Notebook: redesigning a small helical binder against a DNAJC9 helix-turn-helix protein

The target was the DNAJC9 HTH domain-containing protein from Ascaridoidea; the sequence used may be one domain of it.

Target sequence: DDVNWEERWRAMFKKVTKEDIQSFVEQYKESGEERKAIKESYVKNKGDVGKIMMDVIGLTYEDEDRVRAIIDEMIEKGELKASKRYVAEPAARREKRRKAGEKEAKEAEEALREIAAKEKHWRFEGSDNETTVG

The binder was an 84-residue minibinder built mainly from helices.

Starting binder sequence: SERQERLIEFLEILIRVIDEFLERVKNPNSRARLRERREVVIEMRDSGGDEDDDELLLLIFKAYNNSPLMRLVFQFAFSRAEKA

Every pose and every outcome below was computed by a structure prediction model; none has been tested at the bench.

In the starting pose, the binder lay across several target helices and the loop around Ile57 and Gly58. On its first helix, Phe21 packed against the target's Ala111, Leu112 and Ile115, while Arg24 formed a salt bridge with the target's Glu114. The loop after that helix ran along the target's Glu107, and Arg33 on helix 2 paired with the target's Glu104. Helix 3 placed Phe61 against the target's Phe24, Val25, Ile57 and Gly58. Helix 4 ran over the target's 104 to 119 helix with Leu69, Leu72 and Phe76. The face was thus greasy in the middle, with charged pairs around it. Each mutant below was built on the working design of the moment.

1. The first mutant carried valine 25 to leucine, isoleucine 60 to leucine and leucine 69 to phenylalanine. With these in place, the binder was predicted to underperform the working design, which stayed as it was. Val25, in the loop after helix 1, had packed on the target's Glu107; Ile60, on helix 3, had only grazed Ile21; Leu69, on helix 4, had rested on Glu104 and Ala108. The model gave no dependable placement for the new side chains. All three substitutions kept the surface nonpolar, so a change of shape or size may have been the trouble, but the three could not be separated.

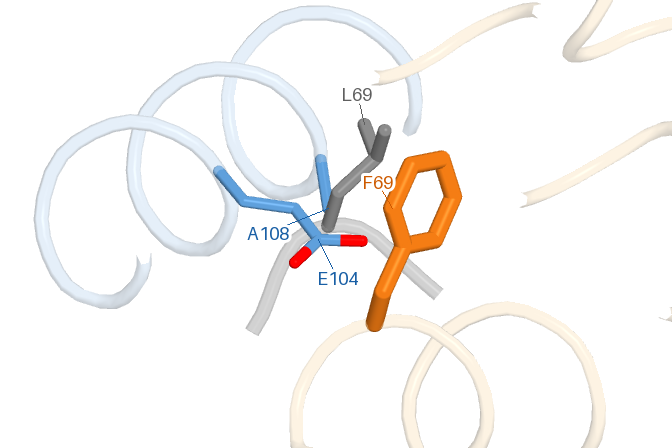
Close-up of leucine 69 to phenylalanine, with the old side chain in gray, the new one in orange and the target's Glu104 and Ala108 in blue. The close-ups each come from a single predicted structure, whose polar contacts are dashed; some don't hold up in repeat predictions, and the text doesn't count them.

2. Three substitutions were made together: arginine 24 to isoleucine, phenylalanine 61 to arginine and leucine 72 to phenylalanine. Were they made, recognition of the target was predicted to deteriorate, and the working design was kept. On helix 1, Arg24 had packed on the target's Ile115 and paired with Glu114, a partner isoleucine cannot replace. On helix 3, Phe61 had sat among Phe24, Val25, Ile57 and Gly58, a poor setting for a charged arginine. Leu72, on helix 4, had covered Ala108, Glu109 and Leu112. The mutant's own pose was too uncertain to read, so lost charge pairing and a charge placed among nonpolar residues remained inferences.

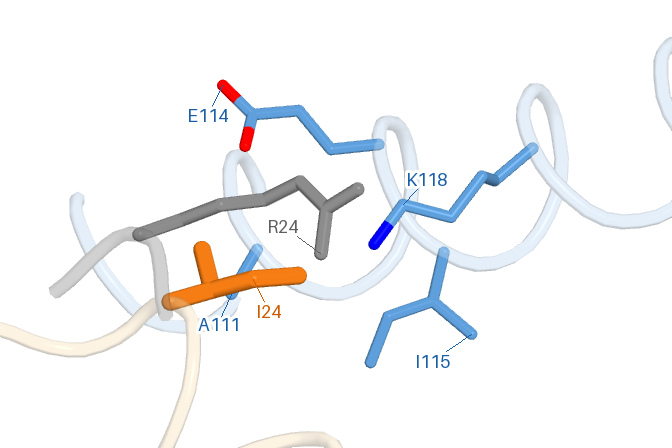
Close-up of arginine 24 to isoleucine, with the target's Ala111, Glu114, Ile115 and Lys118.

3. This mutant combined phenylalanine 21 to glutamate, leucine 69 to phenylalanine and phenylalanine 76 to tryptophan. It was predicted to show weaker binding than the working design, which was not changed. Phe21 on helix 1 had packed on the target's Ala111, Leu112 and Ile115, and Phe76 on helix 4 had covered Leu112, Ile115, Glu119 and Trp122. Leu69 had its earlier place on Glu104 and Ala108. No trustworthy interface was modelled for the mutant. A negative charge at position 21 would probably suit that nonpolar patch badly, though the other two substitutions may have contributed.

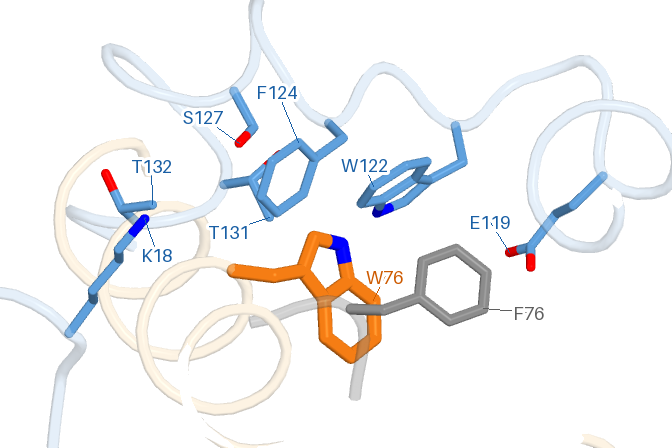
Close-up of phenylalanine 76 to tryptophan, with the mutant laid onto the earlier design's pose, near the target's Lys18, Glu119, Trp122, Phe124, Ser127, Thr131 and Thr132.

4. Glutamate 20 to threonine, phenylalanine 61 to glutamine, serine 67 to leucine and glutamate 82 to lysine were evaluated together for their effect on binding. The predicted call was unfavorable, and the working design stood. Glu20 on helix 1 had packed on the target's Ile115. Phe61 on helix 3 had filled the nonpolar site by Phe24 and Ile57, and Ser67, in the loop before helix 4, had hydrogen-bonded to Glu104. Glu82, near the end of helix 4, had no steady partner. The new contacts could not be read with confidence. Leucine cannot replace serine's side-chain hydrogen bond, which may be part of the answer.

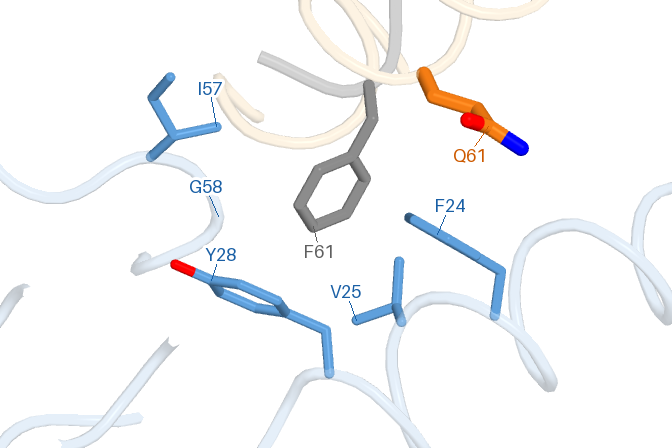
Close-up of phenylalanine 61 to glutamine, with the target's Phe24, Val25, Tyr28, Ile57 and Gly58.

5. The substitutions were asparagine 29 to glutamate, isoleucine 60 to methionine and phenylalanine 61 to leucine. Together they were predicted to be an improvement, and this mutant became the working design. At the start of helix 2, residue 29 went from no steady contact to a light touch on the target's Ala100. On helix 3, residue 60 moved from grazing Ile21 to packing on Phe13, while residue 61 kept Phe24 but gave up Val25, Ile57 and Gly58. The whole pose shifted, and Asn66 gained a side-chain hydrogen bond to the backbone of Met53 as Lys62 left Ile57. The smaller leucine may have allowed a closer fit, but the gain belonged to the set.

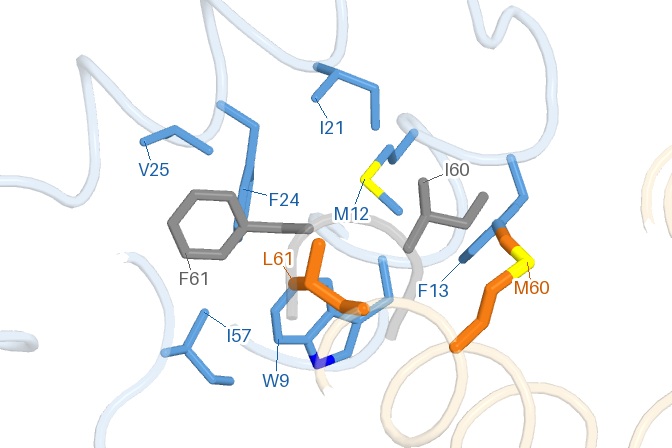
Close-up of phenylalanine 61 to leucine and isoleucine 60 to methionine, with the target's Trp9, Met12, Phe13, Ile21, Phe24, Val25 and Ile57.

6. Tyrosine 64 to lysine, asparagine 66 to aspartate and leucine 72 to tyrosine went in together. With them in place, the binder was predicted to fall far short of the working design, which was retained. Tyr64 on helix 3 had packed on the target's Ile21. Asn66, in the following loop, had used its side chain to hydrogen-bond to the backbone of Met53, Val56 and Leu59, and Leu72 on helix 4 had covered Ala108, Glu109 and Leu112. The model offered no reliable replacement contacts. Lysine and aspartate each put a charge where a neutral side chain had fitted, a plausible but unisolated cause.

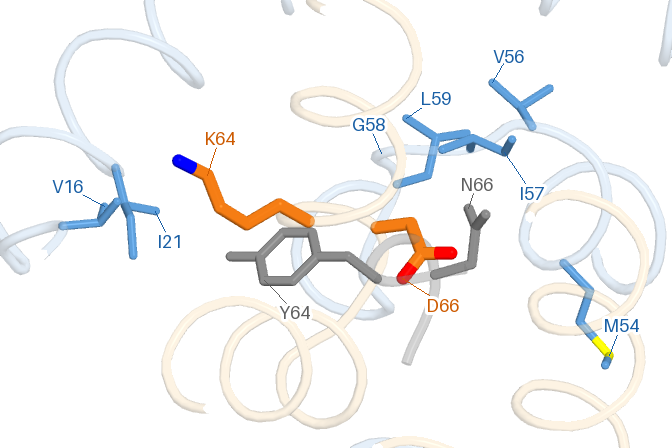
Close-up of asparagine 66 to aspartate and tyrosine 64 to lysine, with the target's Val16, Ile21, Met54, Val56, Ile57, Gly58 and Leu59.

7. This mutant paired arginine 33 to tryptophan with leucine 61 to methionine and asparagine 66 to valine. Recognition of the target was predicted to deteriorate greatly, so the working design carried on. Arg33 on helix 2 had held a salt bridge with the target's Glu104, and Leu61 on helix 3 had packed on Phe24. Asn66 had tied the loop to the target's backbone at Met53, Val56 and Leu59. The mutant's binding pose was left unresolved. Tryptophan cannot form the salt bridge and valine's side chain cannot hydrogen-bond, so the loss of polar pairing was a reasonable inference.

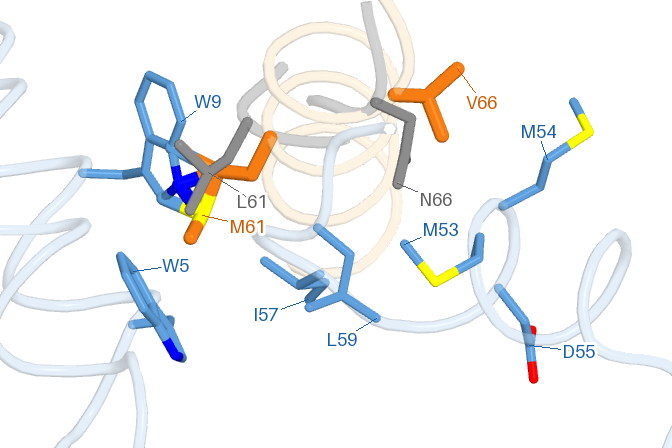
Close-up of asparagine 66 to valine and leucine 61 to methionine, with the target's Trp5, Trp9, Met53, Met54, Asp55, Ile57 and Leu59.

8. Tyrosine 64 to glutamine, asparagine 66 to glutamine and arginine 71 to histidine formed the next mutant. It was predicted to show much weaker binding than the working design, which remained in use. Tyr64 had packed on the target's Ile21, Asn66 had hydrogen-bonded to the backbone of three target residues, and Arg71 on helix 4 had bonded to the backbone of Gly58. None of the replacements could be placed with assurance. Glutamine has the same amide group as asparagine on a longer chain, so side-chain length may matter at 66, although the companion substitutions cloud that reading.

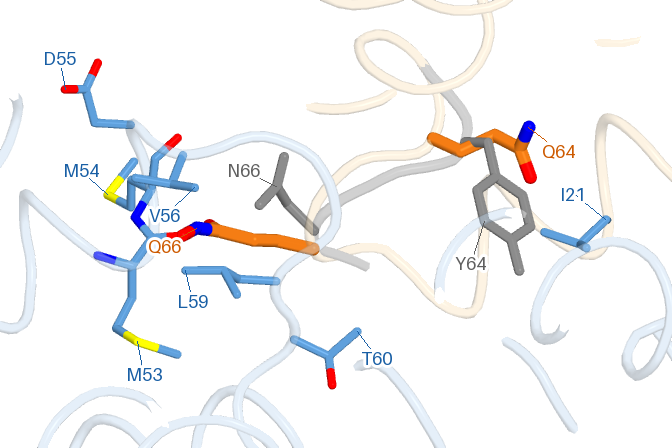
Close-up of asparagine 66 to glutamine and tyrosine 64 to glutamine, with the target's Ile21, Met53, Met54, Asp55, Val56, Leu59 and Thr60.

9. Asparagine 65 to serine, proline 68 to lysine, arginine 71 to glutamine and alanine 81 to histidine were evaluated as a set. The predicted call was favorable, and all four were carried forward. In the loop after helix 3, Ser65 still packed on the target's Ile57 and Gly58 and bonded to the backbone of Gly58, losing the bond at Val56. At the start of helix 4, Lys68 packed on Thr60, Tyr61, Glu62 and Ala105 and formed a salt bridge with Glu62. Gln71 kept only a light touch on Thr60, and residue 81 had no steady contact before or after. The new charge pair at 68 was the clearest candidate for the gain, though not an isolated one.

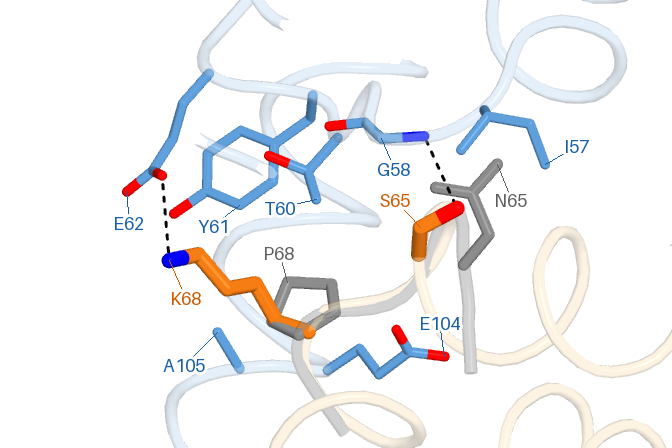
Close-up of proline 68 to lysine and asparagine 65 to serine, with the target's Ile57, Gly58, Thr60, Tyr61, Glu62, Glu104 and Ala105.

10. The set here was lysine 26 to phenylalanine, arginine 33 to asparagine and glutamate 51 to lysine. It was predicted to be a setback, and the working design was unchanged. Residue 26, in the loop after helix 1, kept its backbone hydrogen bond to the target's Glu107 despite the new side chain. On helix 2, Asn33 lost the salt bridge with Glu104, and residue 51 touched nothing steadily in either form. Elsewhere, Ser67 lost its bond to Glu104, and Phe21 and Leu61 lost packing on Ala108 and Ile57. Uncharged asparagine cannot replace arginine's charge pairing, a likely part of the decline.

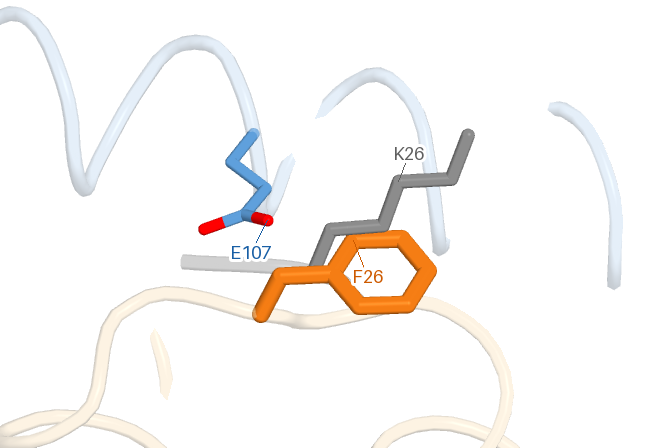
Close-up of lysine 26 to phenylalanine, with the target's Glu107.

11. Valine 25 to isoleucine, phenylalanine 78 to alanine and lysine 83 to arginine were introduced together. With them in place, the binder was predicted to outperform the working design, and it took over that role. In the loop after helix 1, Ile25 kept the target's Glu107 and added Ala111. On helix 4, Ala78 exchanged Val16 and Ile21 for Lys18. Near the end of that helix, Arg83 went from brushing His121 to a salt bridge with Glu119, though it also lay near the like-charged Arg123. Leu69 gained a backbone hydrogen bond to Glu104. The added packing at 25 and the charge pair at 83 probably outweighed the contacts given up at 78.

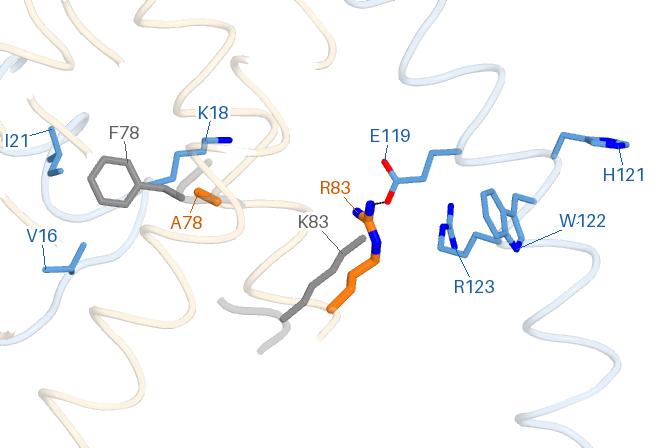
Close-up of phenylalanine 78 to alanine and lysine 83 to arginine, with the target's Val16, Lys18, Ile21, Glu119, His121, Trp122 and Arg123.

12. Asparagine 27 to histidine, leucine 69 to tyrosine and phenylalanine 76 to tyrosine were combined. Recognition of the target was predicted to deteriorate sharply, and the working design was kept. Tyr76 on helix 4 retained the target's Leu112, Ile115 and Ala116 and even added a hydrogen bond to Glu119. Tyr69 touched Glu104, Glu107 and Ala108 but lost its backbone bond to Glu104. In the loop after helix 1, residues 26 and 27 lost their backbone bonds to Glu107, and Ile25 left that residue too. The pose shifted, with Ser30, Arg33 and Lys62 finding some new contacts. The loosened loop may explain the drop better than position 76 does.

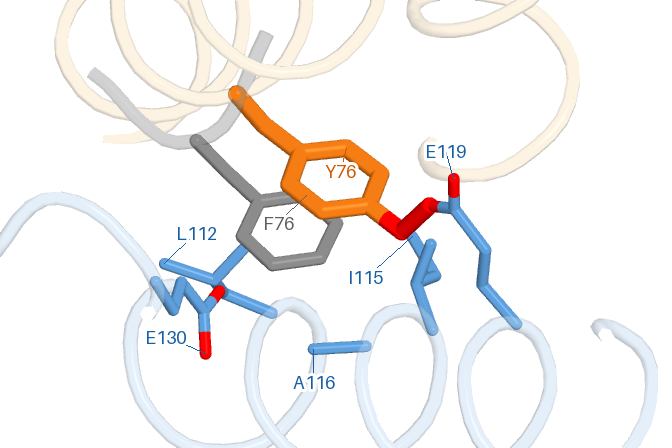
Close-up of phenylalanine 76 to tyrosine, with the target's Leu112, Ile115, Ala116, Glu119 and Glu130.

13. This mutant held phenylalanine 21 to tyrosine, arginine 24 to alanine, leucine 61 to threonine and arginine 83 to glutamine. It was predicted to show far weaker binding than the working design, which stayed in place. Tyr21 on helix 1 kept the target's Ala111, Leu112 and Ile115. Ala24 retained only Ala111, losing Ile115 and the salt bridge with Glu114. Gln83 on helix 4 lost its salt bridge with Glu119, and Thr61 on helix 3 swapped Trp9 and Ile57 for Phe24 as the pose shifted. Losing two charge pairs at once was the likeliest explanation.

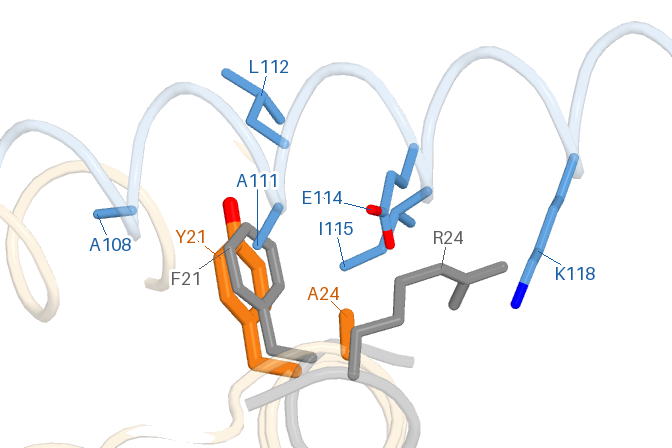
Close-up of phenylalanine 21 to tyrosine and arginine 24 to alanine, with the target's Ala108, Ala111, Leu112, Glu114, Ile115 and Lys118.

14. Glutamate 20 to tyrosine, tyrosine 64 to phenylalanine and serine 65 to histidine were evaluated together. The predicted call was unfavorable, and the working design did not change. Tyr20 on helix 1 still packed on the target's Ile115. On helix 3, Phe64 no longer held Ile21 and Val25; His65, in the next loop, packed on them instead. Asn66 exchanged its bonds to the backbone of Met53 and Leu59 for others at Met54 and Gly58, while Leu57 gained Phe24. The bulkier histidine may have displaced its neighbors, though the contacts alone do not settle it.

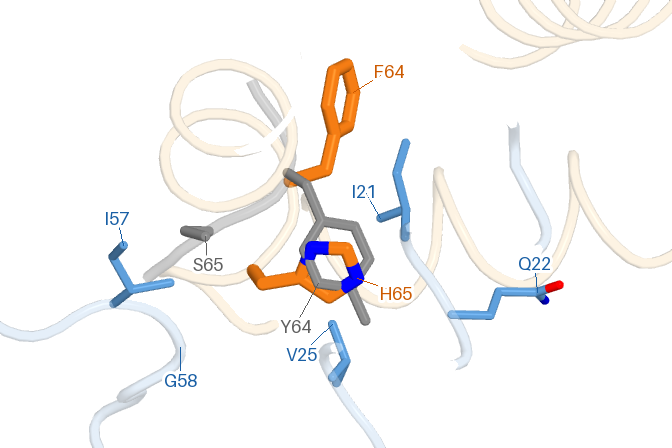
Close-up of serine 65 to histidine and tyrosine 64 to phenylalanine, with the target's Ile21, Gln22, Val25, Ile57 and Gly58.

15. Leucine 57 to asparagine, glutamine 75 to alanine and alanine 78 to leucine made up this mutant. The set was predicted to be a setback, so the working design was kept. On helix 3, Asn57 held the target's Trp9 but lost Phe13. On helix 4, Ala75 only skimmed Lys18, while Leu78 left Lys18 for Val16 and Ile21. Leu69 lost its backbone bond to Glu104, and Ser30 gained a bond to the same residue. Polar asparagine is a weaker match than leucine for two aromatic side chains, which probably contributed.

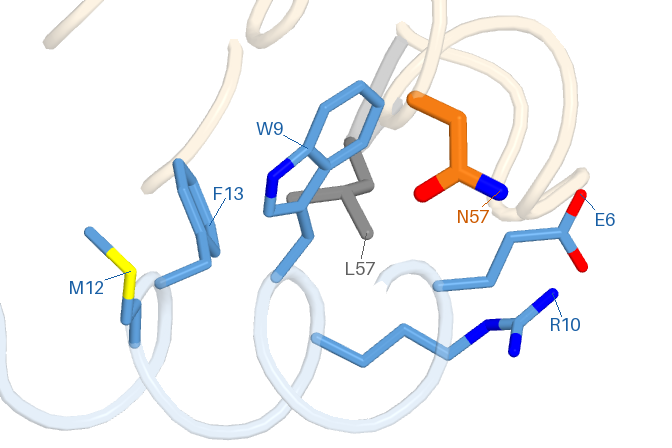
Close-up of leucine 57 to asparagine, with the target's Glu6, Trp9, Arg10, Met12 and Phe13.

16. Isoleucine 25 to leucine, asparagine 66 to valine and alanine 78 to aspartate were made together. With them in place, the binder was predicted to underperform the working design by a wide margin, and the latter remained. Ile25 had packed on the target's Glu107 and Ala111, Asn66 had bonded to the backbone of Met53, Val56 and Leu59, and Ala78 had rested on Lys18. No credible pose emerged to show what replaced them. Valine's inability to hydrogen-bond through its side chain was again a plausible factor, shared with two other changes.

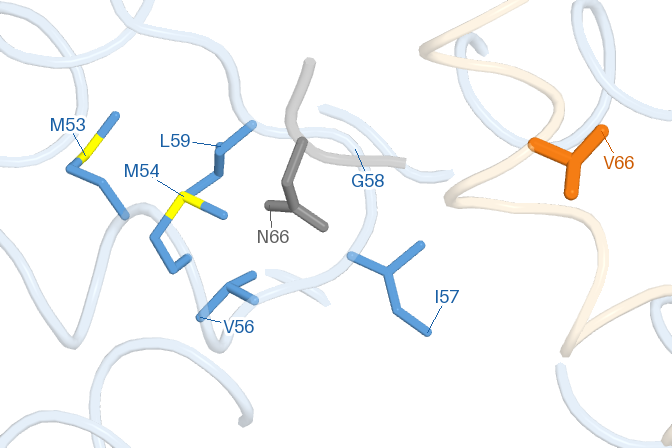
Close-up of asparagine 66 to valine, with the mutant laid onto the earlier design's pose, near the target's Met53, Met54, Val56, Ile57, Gly58 and Leu59.

17. Arginine 33 to lysine, leucine 57 to phenylalanine and tyrosine 64 to alanine were combined. Recognition of the target was predicted to deteriorate, and the working design was retained. Lys33 on helix 2 kept the salt bridge with the target's Glu104, and Phe57 on helix 3 kept Trp9 and Phe13. Ala64, however, lost Ile21 and Val25, and Asn66 lost its bonds to the backbone of Met53, Val56 and Leu59. New bonds from Ser65 to the backbone of Gly58 and from the backbone of Lys68 to Glu104 did not make up the difference. Alanine is probably too small to fill tyrosine's place.

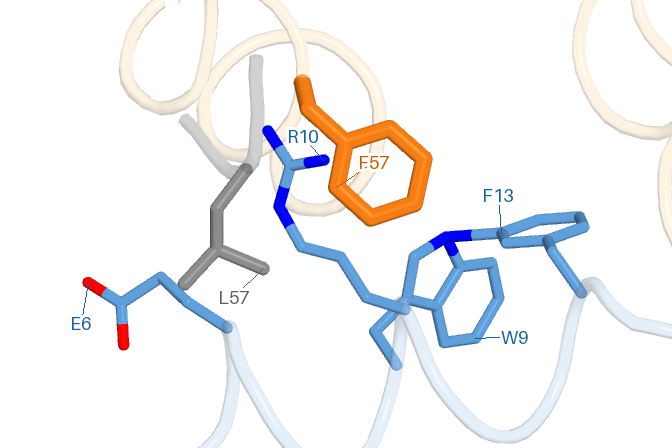
Close-up of leucine 57 to phenylalanine, with the old binder laid onto the new pose, near the target's Glu6, Trp9, Arg10 and Phe13.

The best design overall was mutant 11, predicted to be far better than the starting binder. It carried ten substitutions, at positions 25, 29, 60, 61, 65, 68, 71, 78, 81 and 83.

Final binder sequence: SERQERLIEFLEILIRVIDEFLERIKNPESRARLRERREVVIEMRDSGGDEDDDELLLLMLKAYSNSKLMQLVFQFAASRHERA

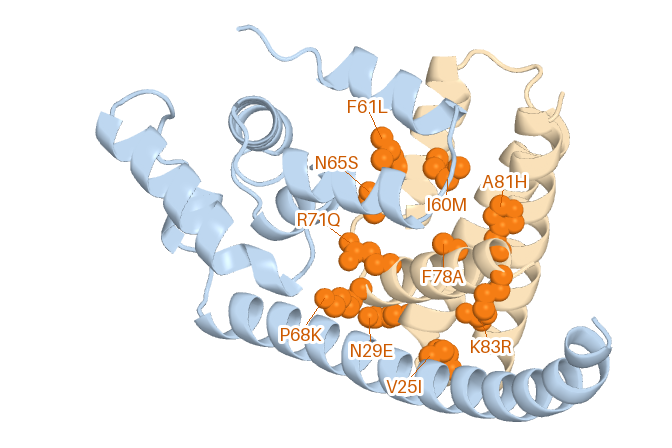
The whole final complex, with the target in pale blue, the binder in pale orange and the side chains that differ from the start shown as orange spheres.

What this target wants from a binder

The predictions favored a nonpolar core with charged pairs around it. On the binder's helix 1, Phe21 covered the target's Ala111, Leu112 and Ile115; both glutamate and tyrosine there came in losing sets. On helix 3, leucine at 57 and 61 and methionine at 60 suited the nonpolar surface around Trp9, Phe13, Val16 and Ile57. Polar or charged replacements at 57 and 61 never appeared in a better design. Tyr64 was best left alone, since lysine, glutamine, phenylalanine and alanine all accompanied losses. On helix 4, leucine at 69 and 72 and phenylalanine at 76 were favored over the other aromatics tried.

Around that core, the predictions favored positive side chains facing the target's acidic residues: Arg24 to Glu114, Arg33 to Glu104, Lys68 to Glu62 and Arg83 to Glu119. Lysine at 33 kept its pair but sat in a losing set, so arginine is the safer choice there, not a proven need. Asn66 looked most demanding: aspartate, glutamine and valine all came with large predicted losses, in keeping with its side-chain bonds to the target's backbone. In the loop after helix 1, isoleucine at 25 was favored over leucine, and the backbone bonds to Glu107 seemed worth protecting. At 78, small alanine was favored over leucine or aspartate.

The things to avoid were charge in the nonpolar core, loss of the charged pairs and changes that disturb the loop at 66. Because substitutions always came in groups, these remain leanings for each position, not isolated effects.